The target is a DUF427 domain-containing protein from Herpetosiphon.

Target sequence: MLREISIKAKHDNATLAKGIETQSVFRLEGNWYFDQAAVDMHNLRVTERTYVCPHKGTCFWIDLVTDAGVVADVGWVYTIVKPNYEHIKDKIAFYGGNRHATAEA

Starting antibody Fv, with its heavy chain (HC) and light chain (LC) each numbered sequentially: VH: EVQLQQSGAELVRAGSSVKMSCKASGYTSTITYINWVKQRPGQGLEWIGYINTETGNAKYNEKFKGKTTLTVDKSSSTAYMQLRSLTSEDSAVYFCARQESLFPWGVFDYWGQGTTLTVSS VL: DIQMTQTTSSLSASLGDRVTISCRASQDIYNYLNWYQQKPDGTVSLLIYYASKLQSGVPSRFSGSGSGTDYSLTISNLEQEDIATYFCQQGLRHPYTFGGGTKLEIK

Computed backbone of the complex, before any changes:
């Protein structure tokens, strides 16, 4: 059976992303990469802060807006990718498992 | 080239409804949000809401909930804003503006030319 | 709602001057601050995004600065075409909100 993967904001249990594995989300190195249409950007903010991965390419960090303020680096998006990573380009990614601001469900 | 073309000026009677359009052109691999902004004469700018042109999901400034409905026709790349129960306070220029999901969020990088709405008694 | 305040509603300056327009947010907006230019014909265009990033095609005499709650737009070497109203806007929280605008005239 195909699995449904959800990423929840811990502060209010809101769904940030929801997808069906192999259709609109996939796992890479323990983290989840979603099609953009599967992500609710209402409280997510793509930033100008970058990380250059020697293997994957360059990503921009994504912040989460909460009532208490802004939580940095809850997700990321690779907009420049190296060979063999075209499939992650422009996908919105979140950490797998239970993190301080987000939780996989 | 990104371009937002808005429908022409409207003169309507108080109590009626109006629907104006914003046609987007240009191909992109990211999701476009069409935002709507109101400007009354001699006044500042007010954000009305946006619509996700891929999913049709809309978010509204609470002030405009009940007054407005945002829709999109994905096949024609056209976003619509309907205003209902019009009063003189709705007389304004209405802009549509583009926001891309992967550009820094909350940035309106291209604006339509504006649609002038005049509400008469 | 985050209130955006531009205390100067109009401003006159001479060609070649350096002009600074201020914008204050009612709470920290984490550099989610954008500047727009509205020409006299009503045309609106993006100048600066994320507090300090220059939009493609915008002359380098425009610059943005600030952090937290206090932000500024600077125009160096003022030109005739810079006659416009300038609006700041926060993009952090819904509803997005704009400053009241600063009308710039050349004397």
């Amino acid at each position: 059976m195909l699995r449904e993967i959800s990423i929840k904001a811990k502060h209010d249990n809101a769904t940030l992303a929801k997808g069906i594995e192999t259709q609109s989300v996939f796992r890479l190195e323990g983290n989840w990469y979603f099609d953009q249409a599967a992500v609710d950007m209402h409280n997510l903010r793509v930033t100008e802060r970058t990380y250059v991965c020697p293997h994957k390419g360059t990503c921009f960090w994504i912040d989460l807006v909460t009532d208490a303020g802004v939580v940095a680096d809850v997700g990321w998006v690779y907009t420049i990718v190296k060979p063999n990573y075209e499939h992650i380009k422009d996908k919105i990614a979140f950490y797998g498992g239970n993190r301080h601001a987000t939780a996989e469900a | 080239e990104v371009q937002l073309q808005q429908s022409g000026a409207e003169l309507v009677r108080a109590g009626s409804s109006v629907k104006m359009s914003c046609k987007a052109s240009g191909y992109t691999s990211t999701i476009t949000y069409i935002n709507w902004v109101k400007q009354r004469p001699g006044q500042g700018l007010e954000w009305i809401g946006y619509i996700n042109t891929e999913t049709g999901n809309a978010k509204y400034n609470e002030k405009f909930k009940g007054k407005t409905t945002l829709t999109v026709d994905k096949s024609s790349s056209t976003a619509y804003m309907q205003l209902r129960s019009l009063t003189s306070e709705d007389s304004a220029v209405y802009f549509c503006a583009r926001q891309e999901s992967l550009f820094p969020w909350g940035v309106f990088d291209y604006w339509g030319q504006g649609t002038t709405l005049t509400v008469s008694s | 709602d985050i209130q955006m305040t531009q205390t100067t509603s109009s401003l006159s300056a001479s060609l070649g001057d350096r002009v600074t327009i201020s914008c204050r947010a009612s709470q920290d907006i984490y550099n989610y601050l954008n500047w727009y230019q509205q020409k006299p014909d009503g045309t609106v265009s993006l100048l600066i995004y994320y507090a300090s990033k220059l939009q493609s095609g915008v002359p380098s005499r425009f610059s943005g600065s600030g952090s937290g709650t206090d932000y500024s737009l600077t125009i160096s070497n003022l030109e005739q075409e810079d006659i416009a109203t300038y609006f700041c806007q926060q993009g952090l929280r819904h509803p997005y909100t704009f400053g009241g605008g600063t009308k710039l005239e050349i004397k």

Nothing here is measured; every structure and effect comes from a prediction model.

## Round 1: HC W105F and LC L92V

HC W105 in CDR-H3 rests against target M41 and R45. LC L92 in CDR-L3 touches target V65 and makes a backbone hydrogen bond to R45. What happens when both shrink, to phenylalanine and valine?

Prediction: Computed affinity decreases, so the start remains the parent. HC F105 keeps both contacts and LC G91 gains a backbone bond to target R45, but LC V92 no longer reaches target V65. That gap may matter, though either substitution could be responsible.

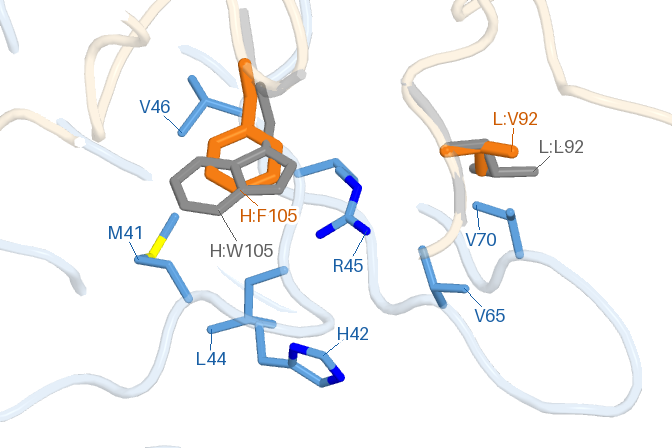
HC W105F and LC L92V near target M41, R45 and V65, with old side chains gray, new ones orange and target residues blue. The close-ups each come from a single predicted structure, whose polar contacts are dashed; the description keeps to bonds found in a majority of the models.

## Round 2: HC I31V

In CDR-H1, HC I31 lies against Q36 and A37 of a target helix. Does trimming it by one carbon matter?

Prediction: The substitution is predicted to be neutral and is not kept. Valine retains target Q36 and loses A37, suggesting that this second contact contributes little.

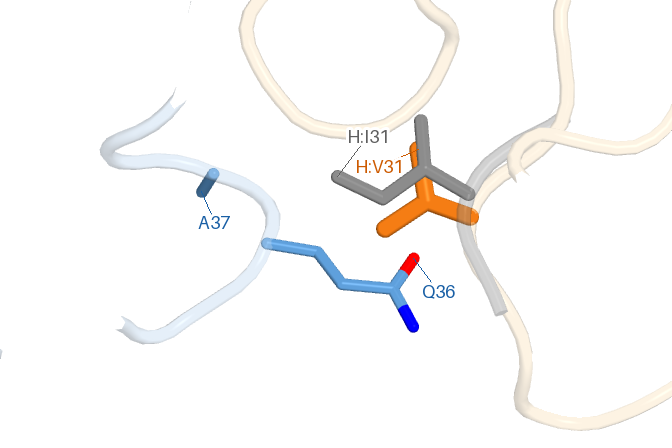
HC I31V beside target Q36 and A37.

## Round 3: HC Y50T and LC H94Y

HC Y50 in CDR-H2 grazes target H42, while LC H94 in CDR-L3 presses against it and forms a hydrogen bond. How do threonine and tyrosine fare in their places?

Prediction: The pair is predicted to boost binding and becomes the parent. HC T50 has no lasting target contact, LC Y94 meets H42 without the hydrogen bond, and LC Y50 loosens from target E48. Less crowding around H42 may help, but this round cannot divide the credit.

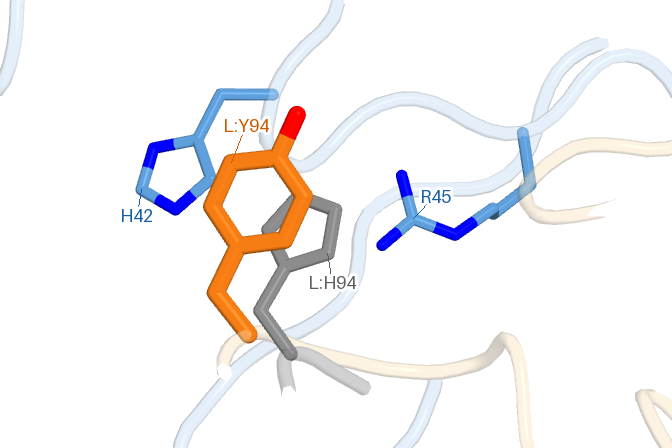
LC H94Y with target H42 and R45.

## Round 4: HC W105V and LC R93L

HC W105 now spans target M41, H42 and R45. LC R93 in CDR-L3 lies along target V65 and hydrogen bonds to the T66 backbone. Can valine and leucine take over?

Prediction: Modelled affinity falls sharply, and the parent stands. The complex cannot be placed reliably. Removing a broad aromatic surface and a hydrogen bond donor together probably takes away too much support.

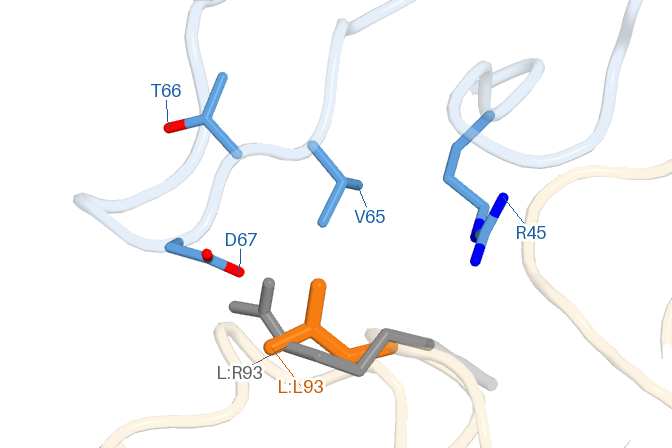
LC R93L near target V65, T66 and D67.

## Round 5: LC Y94R

LC Y94 leans on target H42. What does a flexible, positively charged arginine do here?

Prediction: It is predicted to be strongly deleterious, so tyrosine stays. Arginine touches H42 and hydrogen bonds to it, while HC L102 loses target Q36. The extra bond may not repay the cost of partly burying a charge.

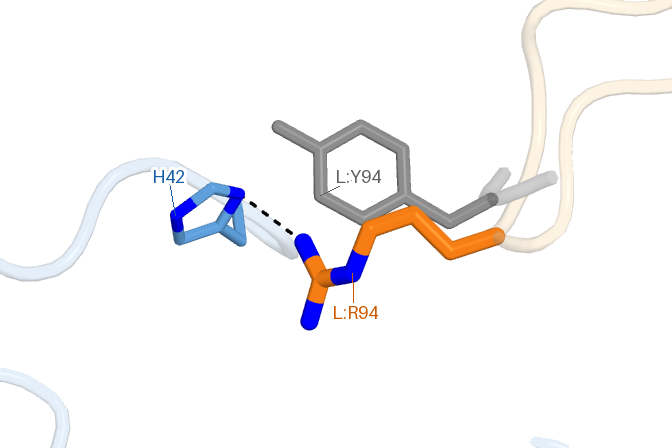
LC Y94R beside target H42.

## Round 6: LC Y50L

LC Y50 in CDR-L2 only brushes target E48. What follows from swapping its ring for leucine?

Prediction: Expected affinity rises, giving a new parent. Leucine has no persistent target contact, but HC L102 gains target M41 and I92, and LC Y30 gains target G69. Meanwhile HC I31 loses target A37, and HC S101 its bond to Q36. Removing the ring may let the binder settle into better hydrophobic packing.

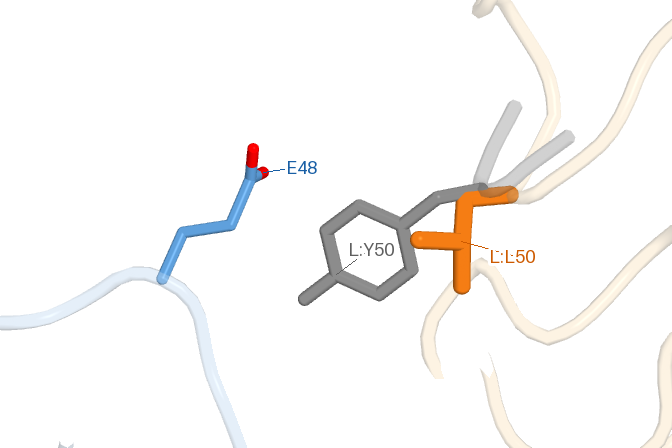
LC Y50L beside target E48.

## Round 7: LC Y30W and LC Y32F

In CDR-L1, LC Y30 covers target G69 and V70, and LC Y32 meets target R45. What if the first ring grows and the second loses its hydroxyl?

Prediction: The pair is predicted to destabilize the complex severely and is dropped. No dependable binding arrangement emerges, so contacts cannot show whether the added bulk or the missing hydroxyl is responsible.

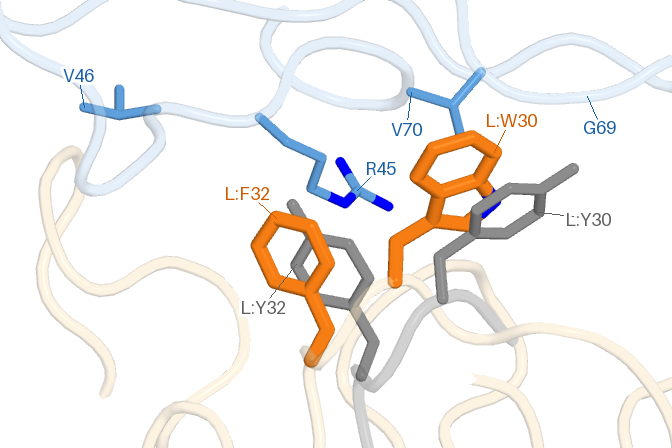
LC Y30W and LC Y32F near target R45, G69 and V70.

## Round 8: LC G91L

LC G91 in CDR-L3 is just within reach of target R45. How does the loop respond to leucine?

Prediction: Computed affinity decreases steeply, leaving the parent unchanged. Leucine makes a backbone hydrogen bond to R45, but HC L102 trades target M41, V46 and I92 for D90. The bulk probably displaces CDR-H3 from its hydrophobic patch.

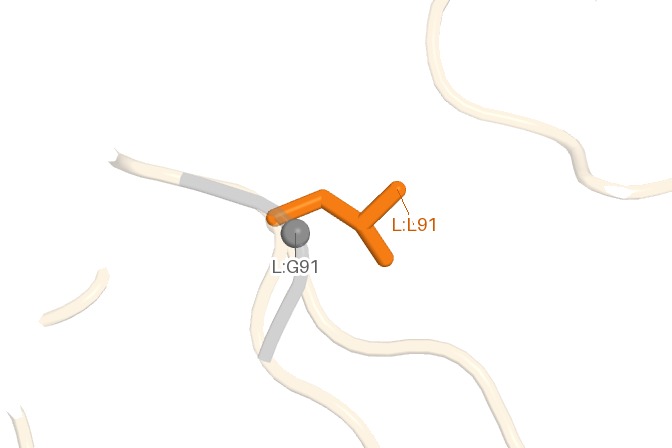
LC G91L, with no target residue close enough to draw.

## Round 9: HC K59R

HC K59 in CDR-H2 forms a salt bridge with target D40. Does it matter if arginine supplies the charge?

Prediction: Modelled affinity holds about level, and lysine stays. Arginine keeps the bridge and adds packing and a hydrogen bond with target H42, while LC Y30 loses target G69. Either positive residue appears to serve.

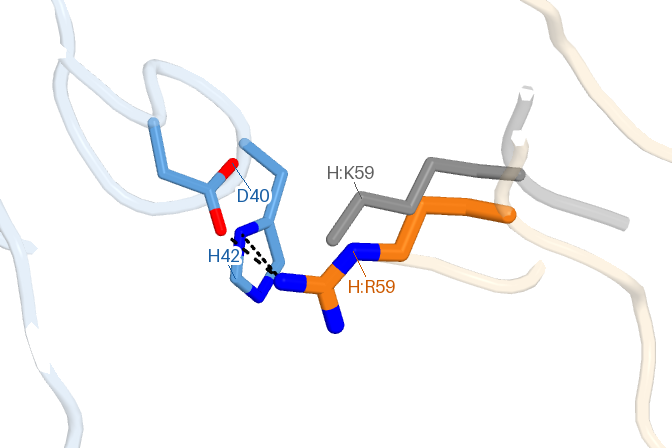
HC K59R with target D40 and H42.

## Round 10: LC G91S

LC G91 still only skims target R45. What about a small, polar serine?

Prediction: Serine is predicted to be beneficial and joins the parent. It makes a backbone hydrogen bond to R45, and LC R93 gains contact with target D67. Leucine also makes that bond, so the difference is probably that serine fits without disturbing HC L102.

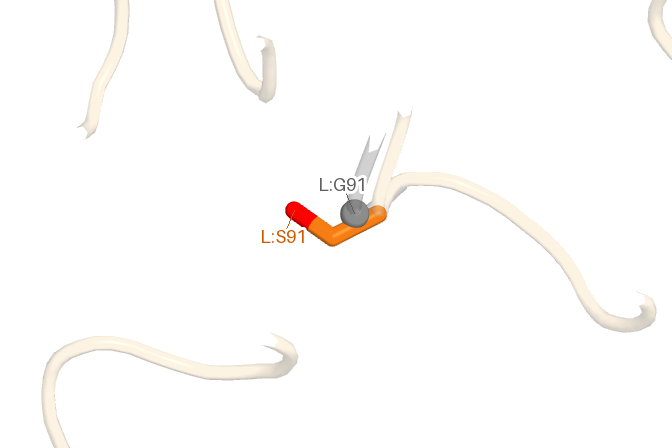
LC G91S, with no target residue near enough to show.

## Round 11: HC T50Y

HC T50 has no regular partner on the target. What does restoring the original tyrosine do?

Prediction: The reversal is predicted to diminish binding greatly, so threonine remains. Tyrosine hydrogen bonds to target H42, but HC K59 loses its bridge to target D40, HC T55 loses A37 and HC L102 loses M41. The ring seems to unsettle its neighbours, which suggests that its removal contributes in round 3.

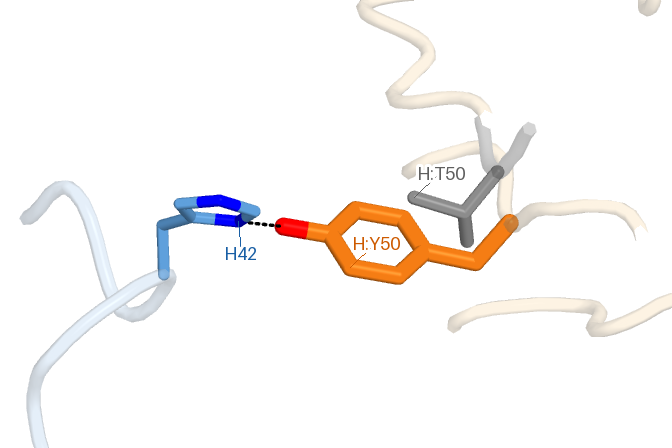
HC T50Y beside target H42.

## Round 12: LC L92M

LC L92 sits against target V65, with a backbone bond to target R45. How does the longer, unbranched methionine compare?

Prediction: Expected affinity falls a long way, and leucine is retained. Methionine keeps both interactions and also reaches target V70, while LC R93 gains a salt bridge with target D67. These contacts do not explain the result.

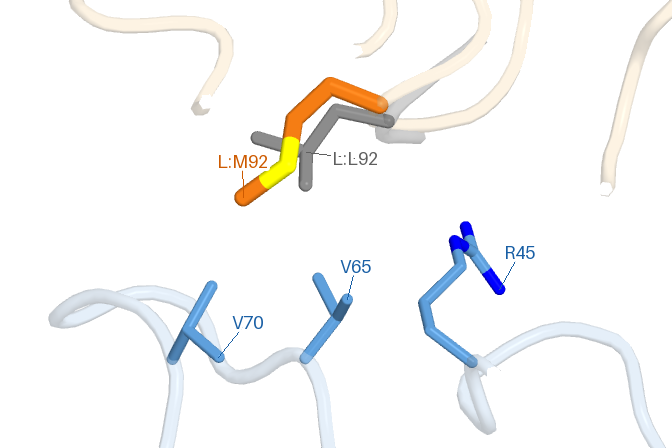
LC L92M among target R45, V65 and V70.

## Round 13: LC R93K

LC R93 touches target V65 and D67 and bonds to the T66 backbone. What changes with lysine?

Prediction: Computed affinity hardly moves, so the parent keeps arginine. Lysine holds V65 and exchanges the T66 bond for a salt bridge with D67, plausibly an even trade.

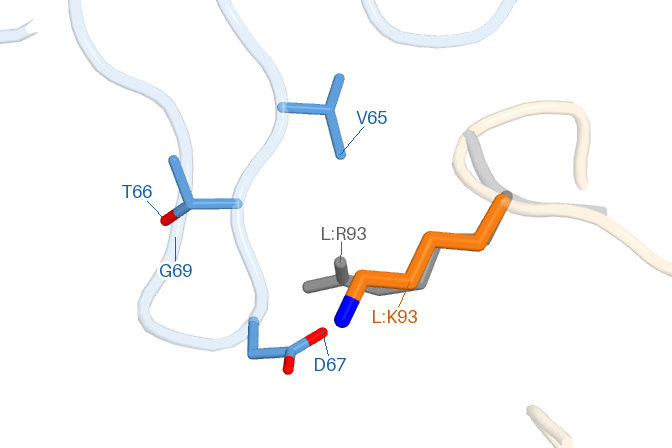
LC R93K near target V65, T66 and D67.

## Round 14: LC Y94L

LC Y94 sets its ring against target H42. Does a nonaromatic leucine behave differently?

Prediction: Leucine is predicted to be neutral and is not adopted. It still contacts H42, now joined by HC Y33 and HC K59, while HC L102 loses target I92. Uncharged bulk may be enough here.

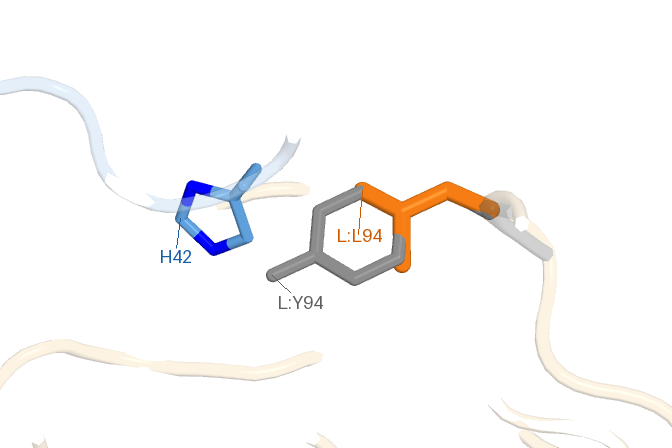
LC Y94L beside target H42.

## Round 15: LC Y30L

LC Y30 lies across target G69 and V70. What happens when this tyrosine becomes leucine?

Prediction: Modelled affinity decreases, and tyrosine stays. Leucine reaches only V70, and CDR-L3 loses interactions with target R45, V65 and D67, despite gains elsewhere. The ring may help position both loops.

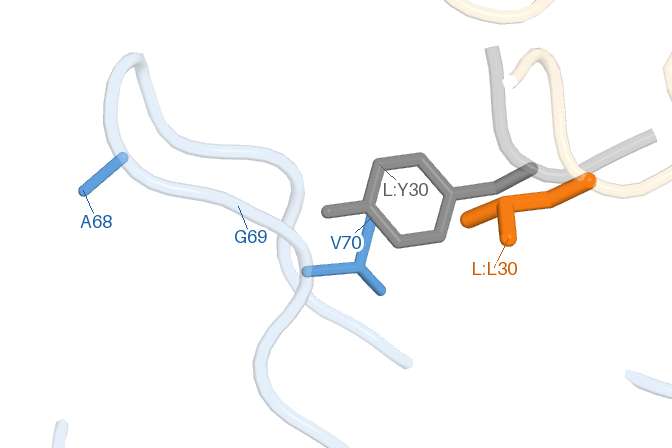
LC Y30L near target A68, G69 and V70.

## Round 16: LC L92G

LC L92 contacts target V65 and bonds to target R45 through the backbone. What if its side chain disappears?

Prediction: Glycine is predicted to be highly deleterious and is rejected. The binder's placement becomes uncertain, perhaps because packing is lost and the loop grows more flexible.

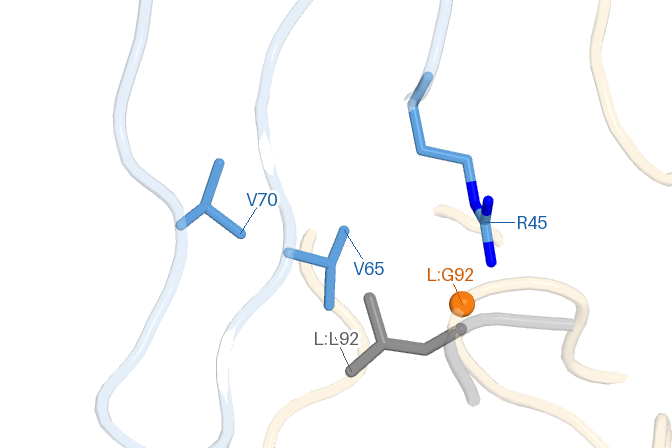
LC L92G with target R45, V65 and V70.

## What the target wants

The best design is the parent from round 10, carrying HC Y50T, LC Y50L, LC G91S and LC H94Y. Its predicted affinity is far above that of the start, and its interface is modelled with confidence.

Final sequence: VH: EVQLQQSGAELVRAGSSVKMSCKASGYTSTITYINWVKQRPGQGLEWIGTINTETGNAKYNEKFKGKTTLTVDKSSSTAYMQLRSLTSEDSAVYFCARQESLFPWGVFDYWGQGTTLTVSS VL: DIQMTQTTSSLSASLGDRVTISCRASQDIYNYLNWYQQKPDGTVSLLIYLASKLQSGVPSRFSGSGSGTDYSLTISNLEQEDIATYFCQQSLRYPYTFGGGTKLEIK

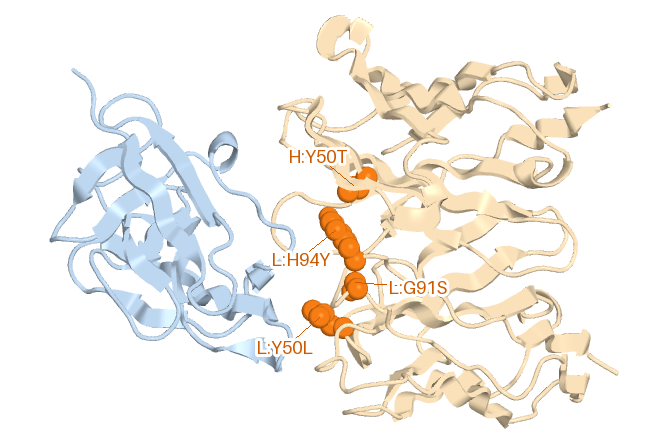
The final complex, with the target pale blue, the binder pale orange and side chains that differ from the start as orange spheres.

The predictions favor a hydrophobic CDR-H3, with HC L102 on target M41, V46 and I92, HC F103 on V46 and E48, and HC W105 across M41, H42 and R45. Target R45 also receives packing from LC Y32 and backbone bonds from LC S91 and LC L92. HC W105 and LC Y32 change only in paired substitutions, so their individual requirements remain uncertain.

Among the residues tried, the predictions prefer tyrosine at LC 30, a small serine at LC 91 and leucine at LC 92. Lysine or arginine suits HC 59 and LC 93, opposite target D40 and D67, and tyrosine or leucine suits LC 94.

They disfavor tyrosine at position 50 of either chain, bulk at LC 91, methionine or glycine at LC 92 and arginine at LC 94. An extra hydrogen bond alone does not ensure higher predicted affinity; the side chain also seems to need room among its neighbours.